Interviewer: The target is a resolvase/invertase-type recombinase catalytic domain-containing protein from Pseudomonadota.

Target sequence: MLKVVLDKKGEQMAAAQDSIGVVVLEPNKQLLDKLCASSERVWGQHEVLPRQTGKELALAAENLNVGLVVVRSSFQRSSALVQSTLLDLYAAGTQILVVQDTPFRVSESAWATVAGIHFLSDRATDDQLHDVLTMALVRHCMPQLNKLI

Starting binder: SIYERIVEEARDLYDENDADEVDMLLVKEDPKTGELSLKTFRIKKGEISEELVKRILKENPGYIVALLSVKPKDPSKPEELVIINLAPALNQ

A model of the two together, with the target as the first chain:
Amino acid sequence: MLKVVLDKKGEQMAAAQDSIGVVVLEPNKQLLDKLCASSERVWGQHEVLPRQTGKELALAAENLNVGLVVVRSSFQRSSALVQSTLLDLYAAGTQILVVQDTPFRVSESAWATVAGIHFLSDRATDDQLHDVLTMALVRHCMPQLNKLI
Amino acid sequence: SIYERIVEEARDLYDENDADEVDMLLVKEDPKTGELSLKTFRIKKGEISEELVKRILKENPGYIVALLSVKPKDPSKPEELVIINLAPALNQ
């Protein structure tokens, strides 16, 4: 279970009342199930929501409080709807994890310096995935860490 | 004190999960880039104390978050996590 301990000098406890979604967006069912299982291990207090299409992501973004989106780089790059939805979610404070299954582009180097956007090789170990999910969770729970841009 | 609080939370994790070890992850933010980095200390139940925690935190200044983590024995269950904001107590 997740517990957040804040300084009692006026910081409110995070999230006791909040229903926070973790959207795993992946059209391939086997990979979707795998990414969901990893996400549940770290973000297990939150509701992990398997989605397969950009339309489903957009609906989740409109109807739910989304704390994290997990998406492959090839799918994100291929869909203008996914791209625009991720930008809206990022502006609202959502953490974004991009699983790189395509070569890293120069245009993406600026994104690599953006707080709240995380990149991970699709060849990453389970431990590396765990660490990135943990860092995303810390940024989600500690909003002061999310103010860099 | 923040050291006492960390020990209290760790002891709850050992007991609630019947665990011999808790991971304490210290989180630091690079002030130039905003990148987070982790430094992990694996602490056995018999080793935990305010003195140990105080030594670890004093030897590692500039970390702003401590995360206490225990992996359940059943790997299908999520981790038990406690996130502790250190910044009000330590970063002066």

Designer: All structures and binding effects here are computed predictions, not measurements.

Interviewer: The first variant changes the binder's Ser37 to Thr, Glu79 to Tyr and Leu86 to Ile. Only Glu79, in a loop, had steady contacts, hydrogen-bonding to the target's Arg41 backbone and His130. Say whether this raises predicted binding.

Designer: It does, becoming the running best. Tyr79 keeps the Arg41 bond, adds a backbone bond to target Met1 and rests against Val42 and His130. Thr37 grazes target Met135; Ile86 makes no steady contact. The ring may help, but its effect isn't isolated.

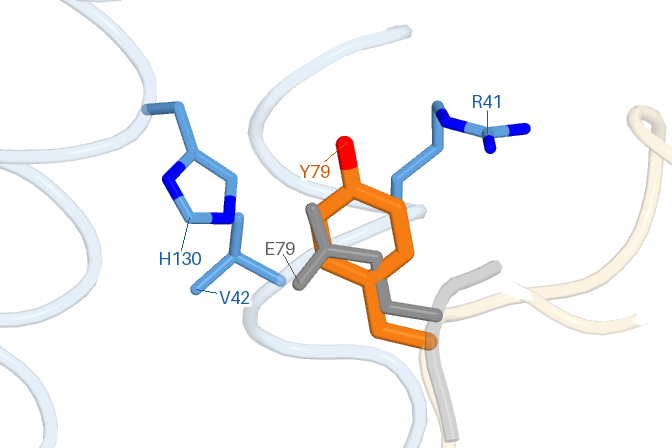
Glu79 to Tyr beside target Arg41, Val42 and His130, with the old side chain gray, the new orange and target residues blue. Here and below, any dashes link polar atoms that lie close in one sampled model; some don't hold up in repeat predictions, and the text doesn't count them.

Interviewer: Is the binder improved by Thr33 to Ser, Glu80 to Asp and Asn85 to Phe? Thr33 brushed target Thr113; in the fourth strand, Glu80 and Asn85 bonded to the backbone of target Met1 and Val5, respectively.

Designer: It appears not; predicted binding worsens sharply. No reliable complex emerges, so the cause is unclear.

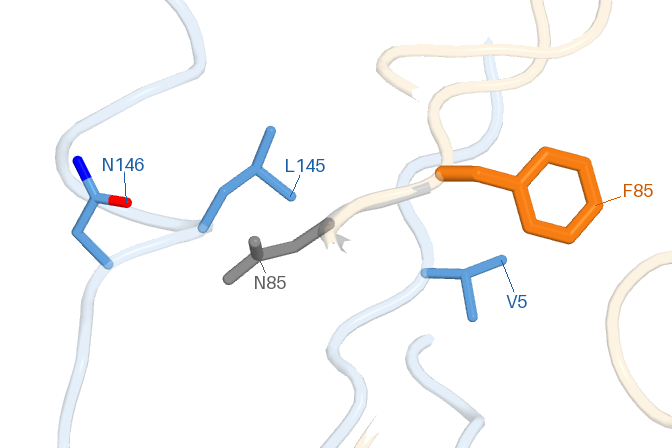
Asn85 to Phe, overlaid on the earlier pose, near target Val5, Leu145 and Asn146.

Interviewer: Do Val27 to Trp, Glu35 to Gln and Tyr79 to Thr strengthen binding? Val27 touched target Val138, Glu35 grazed Arg139, and Tyr79 met Met1, Arg41, Val42 and His130.

Designer: No, predicted binding gets much weaker, with no dependable pose. Tryptophan could crowd the target's helix, but that's conjecture.

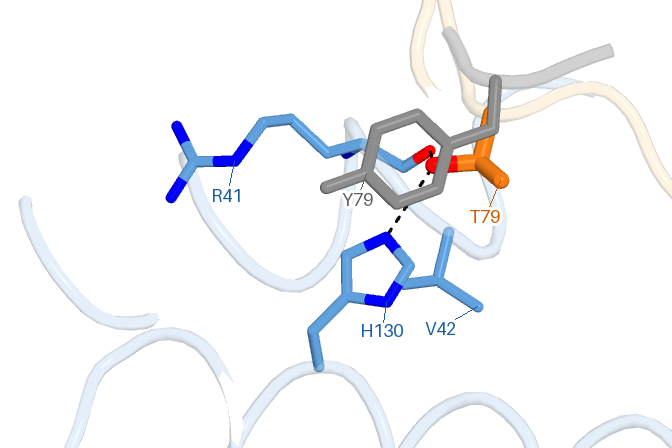
Tyr79 to Thr beside target Arg41, Val42 and His130.

Interviewer: Is binding preserved with Leu81 to Ile? This strand residue paired with the backbone of target Met1 and Lys3 and touched Leu2.

Designer: Preserved and improved, in the prediction, so Ile81 joins the running best. Unchanged contacts don't explain the gain; perhaps isoleucine's preference for strands steadies the pairing.

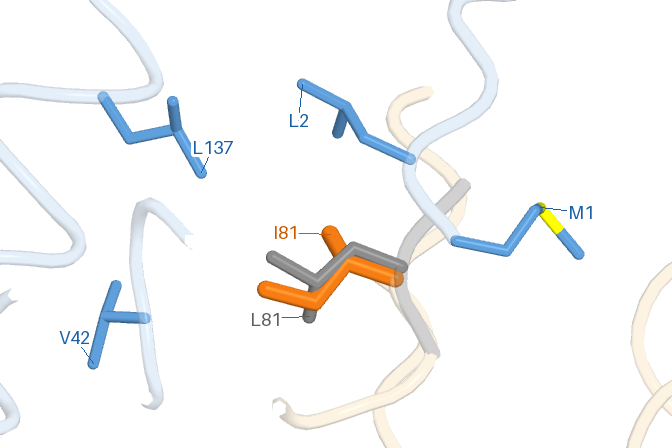
Leu81 to Ile among target Met1, Leu2, Val42 and Leu137.

Interviewer: Say whether Glu9 to Asp, Glu29 to Tyr and Glu80 to Asn raise binding. Glu9 and Glu29 formed salt bridges with target Lys3 and Arg139, respectively; Glu80 held Met1.

Designer: They don't; they greatly lower predicted binding and leave the placement uncertain. Shortening one acid and removing another may disrupt both bridges.

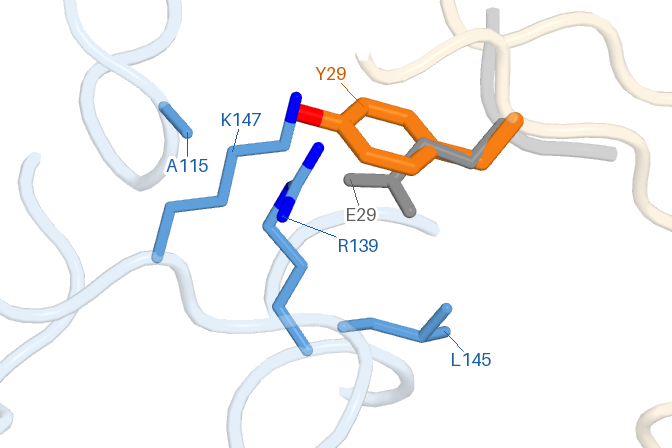
Glu29 to Tyr, overlaid on the earlier pose, near target Ala115, Arg139, Leu145 and Lys147.

Interviewer: Is the binder improved by Pro75 to Ile and Ile81 to Asp? The loop proline skimmed target Arg41, while Ile81 paired with the target's strand and touched Leu2.

Designer: It appears not; predicted binding falls steeply, without a trustworthy pose. A charge beside Leu2 is plausibly costly, though losing proline could matter too.

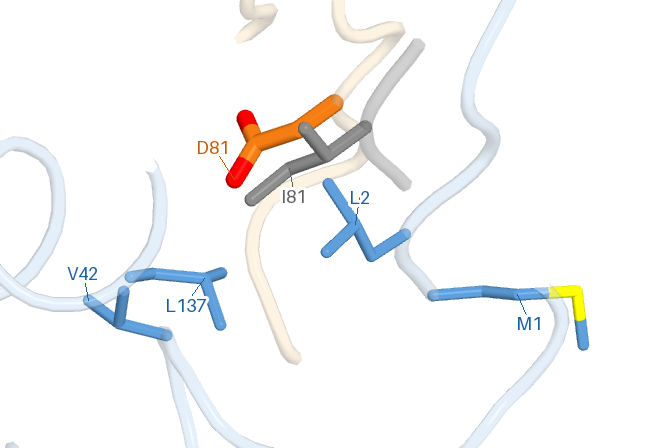
Ile81 to Asp among target Met1, Leu2, Val42 and Leu137.

Interviewer: Do Glu9 to Ile, Asp30 to Val and Glu35 to Asn strengthen binding? Glu9, in the first helix, bridged to target Lys3; Asp30 had no steady partner, and Glu35 brushed Arg139.

Designer: No, predicted binding gets weaker. Ile9 touches target Val5, which the binder's Arg5 and Ile84 release, while Asn35 skims Val114 and Arg139. The missing salt bridge may contribute.

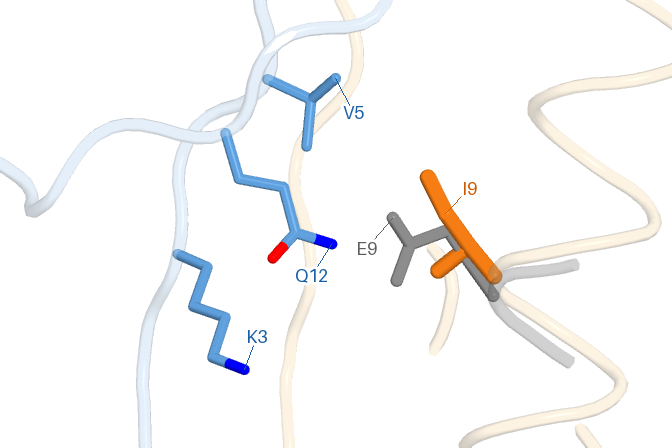
Glu9 to Ile near target Lys3, Val5 and Gln12.

Interviewer: Is binding preserved with Tyr79 to Phe and Asn85 to Ser? Tyr79 met target Arg41 and His130; Asn85 bonded to Val5 and touched Leu6 and Met142.

Designer: No, it's predicted to be greatly reduced. Phe79 keeps both partners, but Ser85 retains only the backbone bond, and binder Val65 loses Met142 too. Thinner packing is a possible cause, though the missing hydroxyl could also matter.

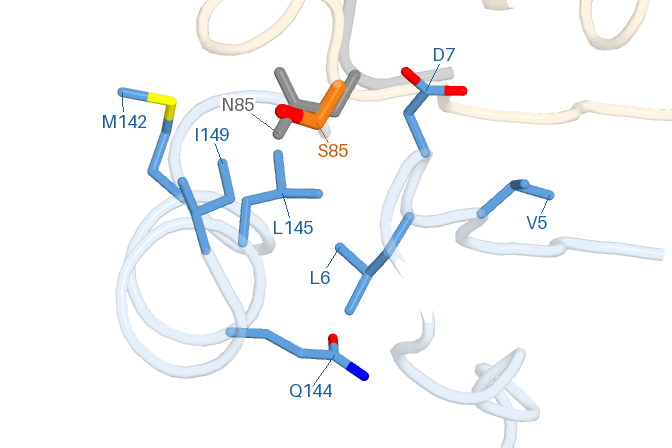
Asn85 to Ser near target Val5, Leu6, Asp7 and Met142.

Interviewer: Say whether Leu38 to Ile and Asn85 to His raise binding. Leu38, in the second strand, lay against target Asp131 and Met135; Asn85 met Val5, Leu6 and Met142.

Designer: They don't; predicted binding drops heavily, with no credible pose. Every Asn85 replacement so far accompanies a large loss, but always alongside other edits.

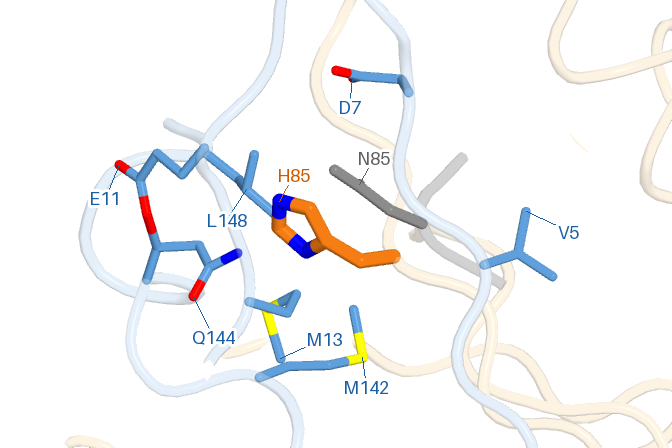
Asn85 to His near target Val5, Asp7, Met142 and Gln144.

Interviewer: Is the binder improved by Leu38 to Asn and Pro88 to Gln? Leu38 touched target Asp131 and Met135, and Pro88, in the last helix, grazed Asp7.

Designer: It appears so in the model, and both enter the running best. Asn38 hydrogen-bonds to Asp131 and keeps Met135, which binder Val27 now reaches too. Gln88 has no steady partner. An amide probably suits the acid better than leucine, though the edits share the credit.

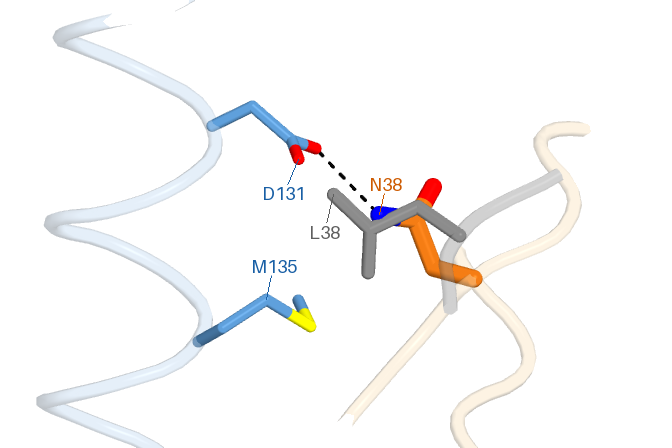
Leu38 to Asn beside target Asp131 and Met135.

Interviewer: Does Tyr79 to Gln strengthen binding? The tyrosine lay against target Arg41 and His130.

Designer: No, predicted binding gets weaker. Gln79 keeps the backbone bond and hydrogen-bonds to His130, but no longer rests against Arg41, and contacts shift elsewhere. Tyrosine's broad ring seems more useful than that added bond.

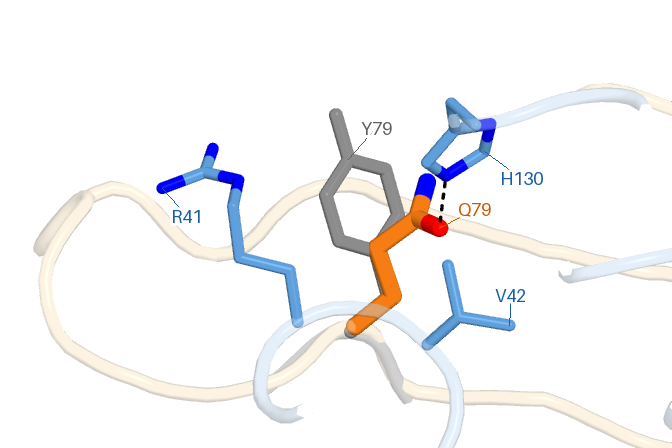
Tyr79 to Gln beside target Arg41, Val42 and His130.

Interviewer: Is binding preserved with Glu35 to Tyr? This second-strand residue only brushed target Arg139.

Designer: Yes, essentially preserved in the prediction, so the running best stands. Tyr35 hydrogen-bonds to the backbone of target Ala112, apparently with little net benefit.

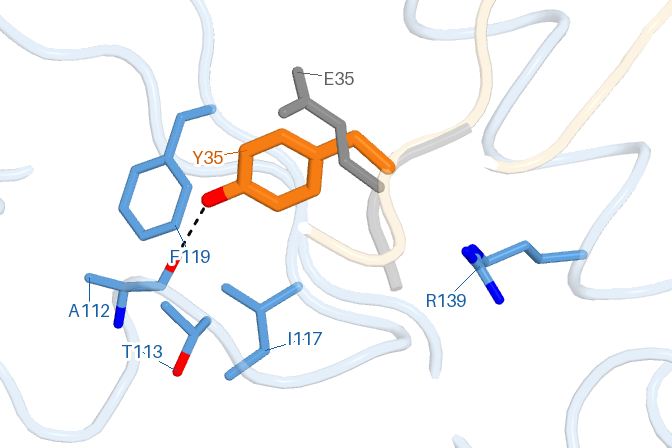
Glu35 to Tyr near target Ala112, Thr113 and Arg139.

Interviewer: Say whether Glu29 to Tyr and Glu80 to Trp raise binding. Glu29 bridged to target Arg139, and Glu80 bonded to Met1.

Designer: They don't; they lower predicted binding substantially. Tyr29 reaches target Leu145 and the Lys147 backbone, and Trp80 still touches Met1. But the salt bridge, the Met1 bond and Asn38's bond to Asp131 all disappear, which new packing apparently can't offset.

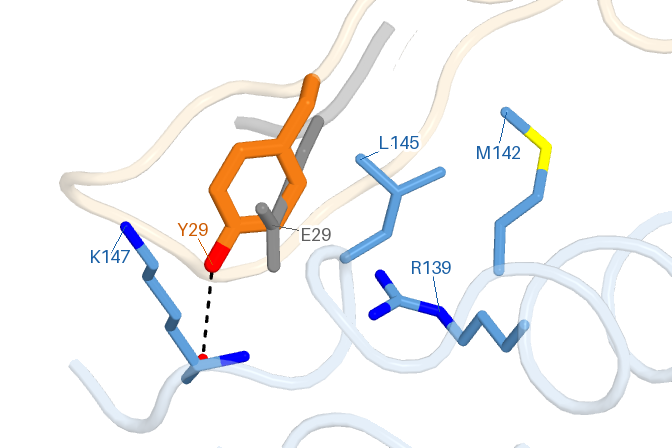
Glu29 to Tyr near target Arg139, Met142, Leu145 and Lys147.

Interviewer: Is the binder improved by Ile81 to Thr and Ile83 to Val? Both paired with the target's strand and touched Leu2; Ile83 also reached Leu137, Val138 and Cys141.

Designer: It appears not; predicted binding worsens greatly. Backbone pairing survives and Thr81 keeps Leu2, but Val83 touches only Cys141 and Met142. Smaller side chains probably underfill this hydrophobic patch.

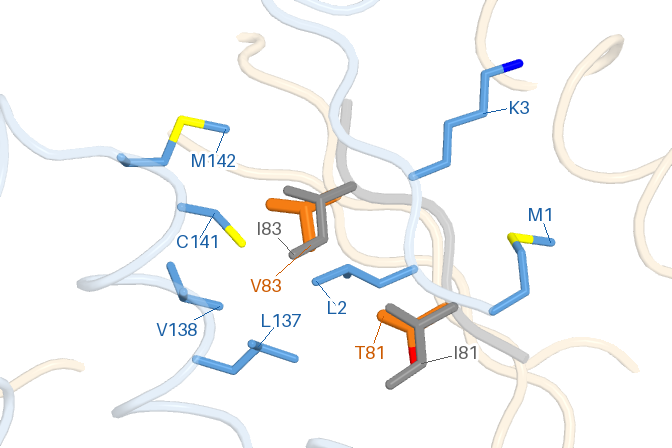
Ile83 to Val and Ile81 to Thr near target Leu2, Leu137, Val138 and Cys141.

Interviewer: Do Glu9 to Met, Pro78 to Gln and Val82 to Ile strengthen binding? Glu9 and Val82 contacted target Lys3, and Pro78, in the loop, rested on Arg41 and Gly44.

Designer: No, predicted binding gets far weaker, and the complex is unresolved. Losing the salt bridge or proline's rigidity might be responsible.

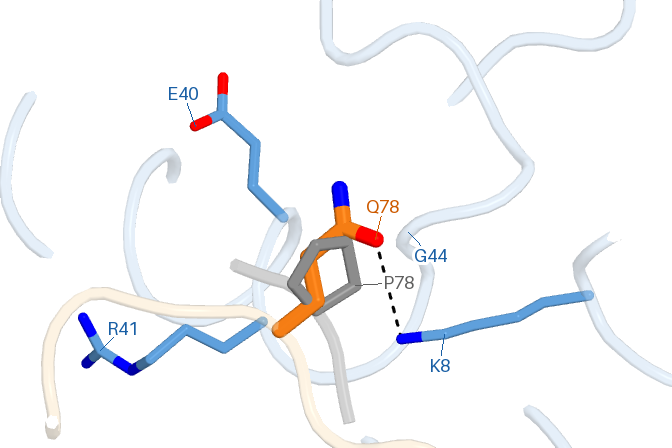
Pro78 to Gln near target Lys8, Glu40, Arg41 and Gly44.

Interviewer: Is binding preserved with Glu80 to Lys? The glutamate touched target Met1 and bonded to its backbone.

Designer: Yes, predicted binding is essentially preserved, and the running best stays. Lys80 touches Met1 without the bond, so that bond looks dispensable. This makes Glu29 the likelier source of the loss in the Tyr29 and Trp80 variant, though tryptophan's bulk remains a suspect.

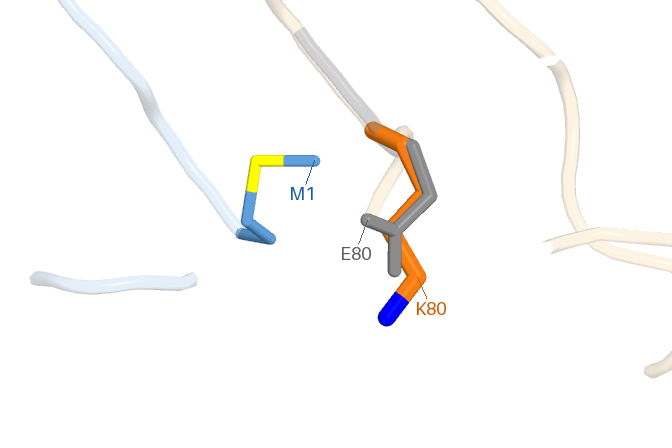
Glu80 to Lys beside target Met1.

Interviewer: Say whether Val82 to Ile alone raises binding. This strand residue lay against target Lys3.

Designer: It doesn't; predicted binding is flat, and Val82 stays. Ile82 keeps that contact, suggesting the earlier loss involving it came from replacing Glu9 or Pro78, or from the combination.

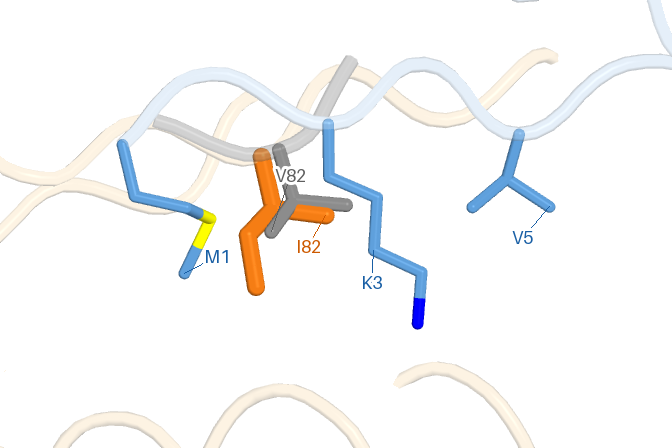
Val82 to Ile near target Met1, Lys3 and Val5.

Interviewer: Which design is best overall?

Designer: The one carrying Thr37, Asn38, Tyr79, Ile81, Ile86 and Gln88. Its predicted binding is far better than the start's, with a confidently modelled interface.

Final binder: SIYERIVEEARDLYDENDADEVDMLLVKEDPKTGELTNKTFRIKKGEISEELVKRILKENPGYIVALLSVKPKDPSKPYEIVIINIAQALNQ

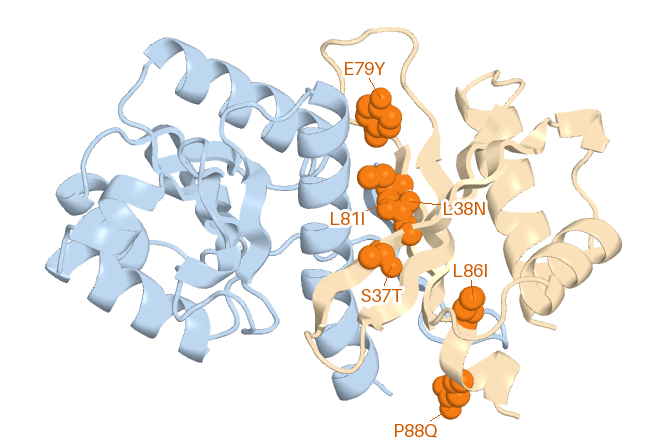
The final complex, target pale blue and binder pale orange, with changed side chains as orange spheres.

Interviewer: What does this target want from a binder?

Designer: The predictions favor a strand pairing with the target's first strand, with isoleucines at binder positions 81 and 83 covering target Leu2 and the neighboring helix. Binder Val27, Leu36 and Val65 add hydrophobic contact around target Val138. Tyrosine is favored at 79, against target Arg41 and His130. With less certainty, so are asparagine at 38 facing Asp131 and glutamates at 9 and 29 facing Lys3 and Arg139.

Binder positions 35, 80 and 82 tolerate the single edits tried. The predictions argue against polar residues at 81, shrinking 83, or replacing Asn85, although those warnings all come from combined edits.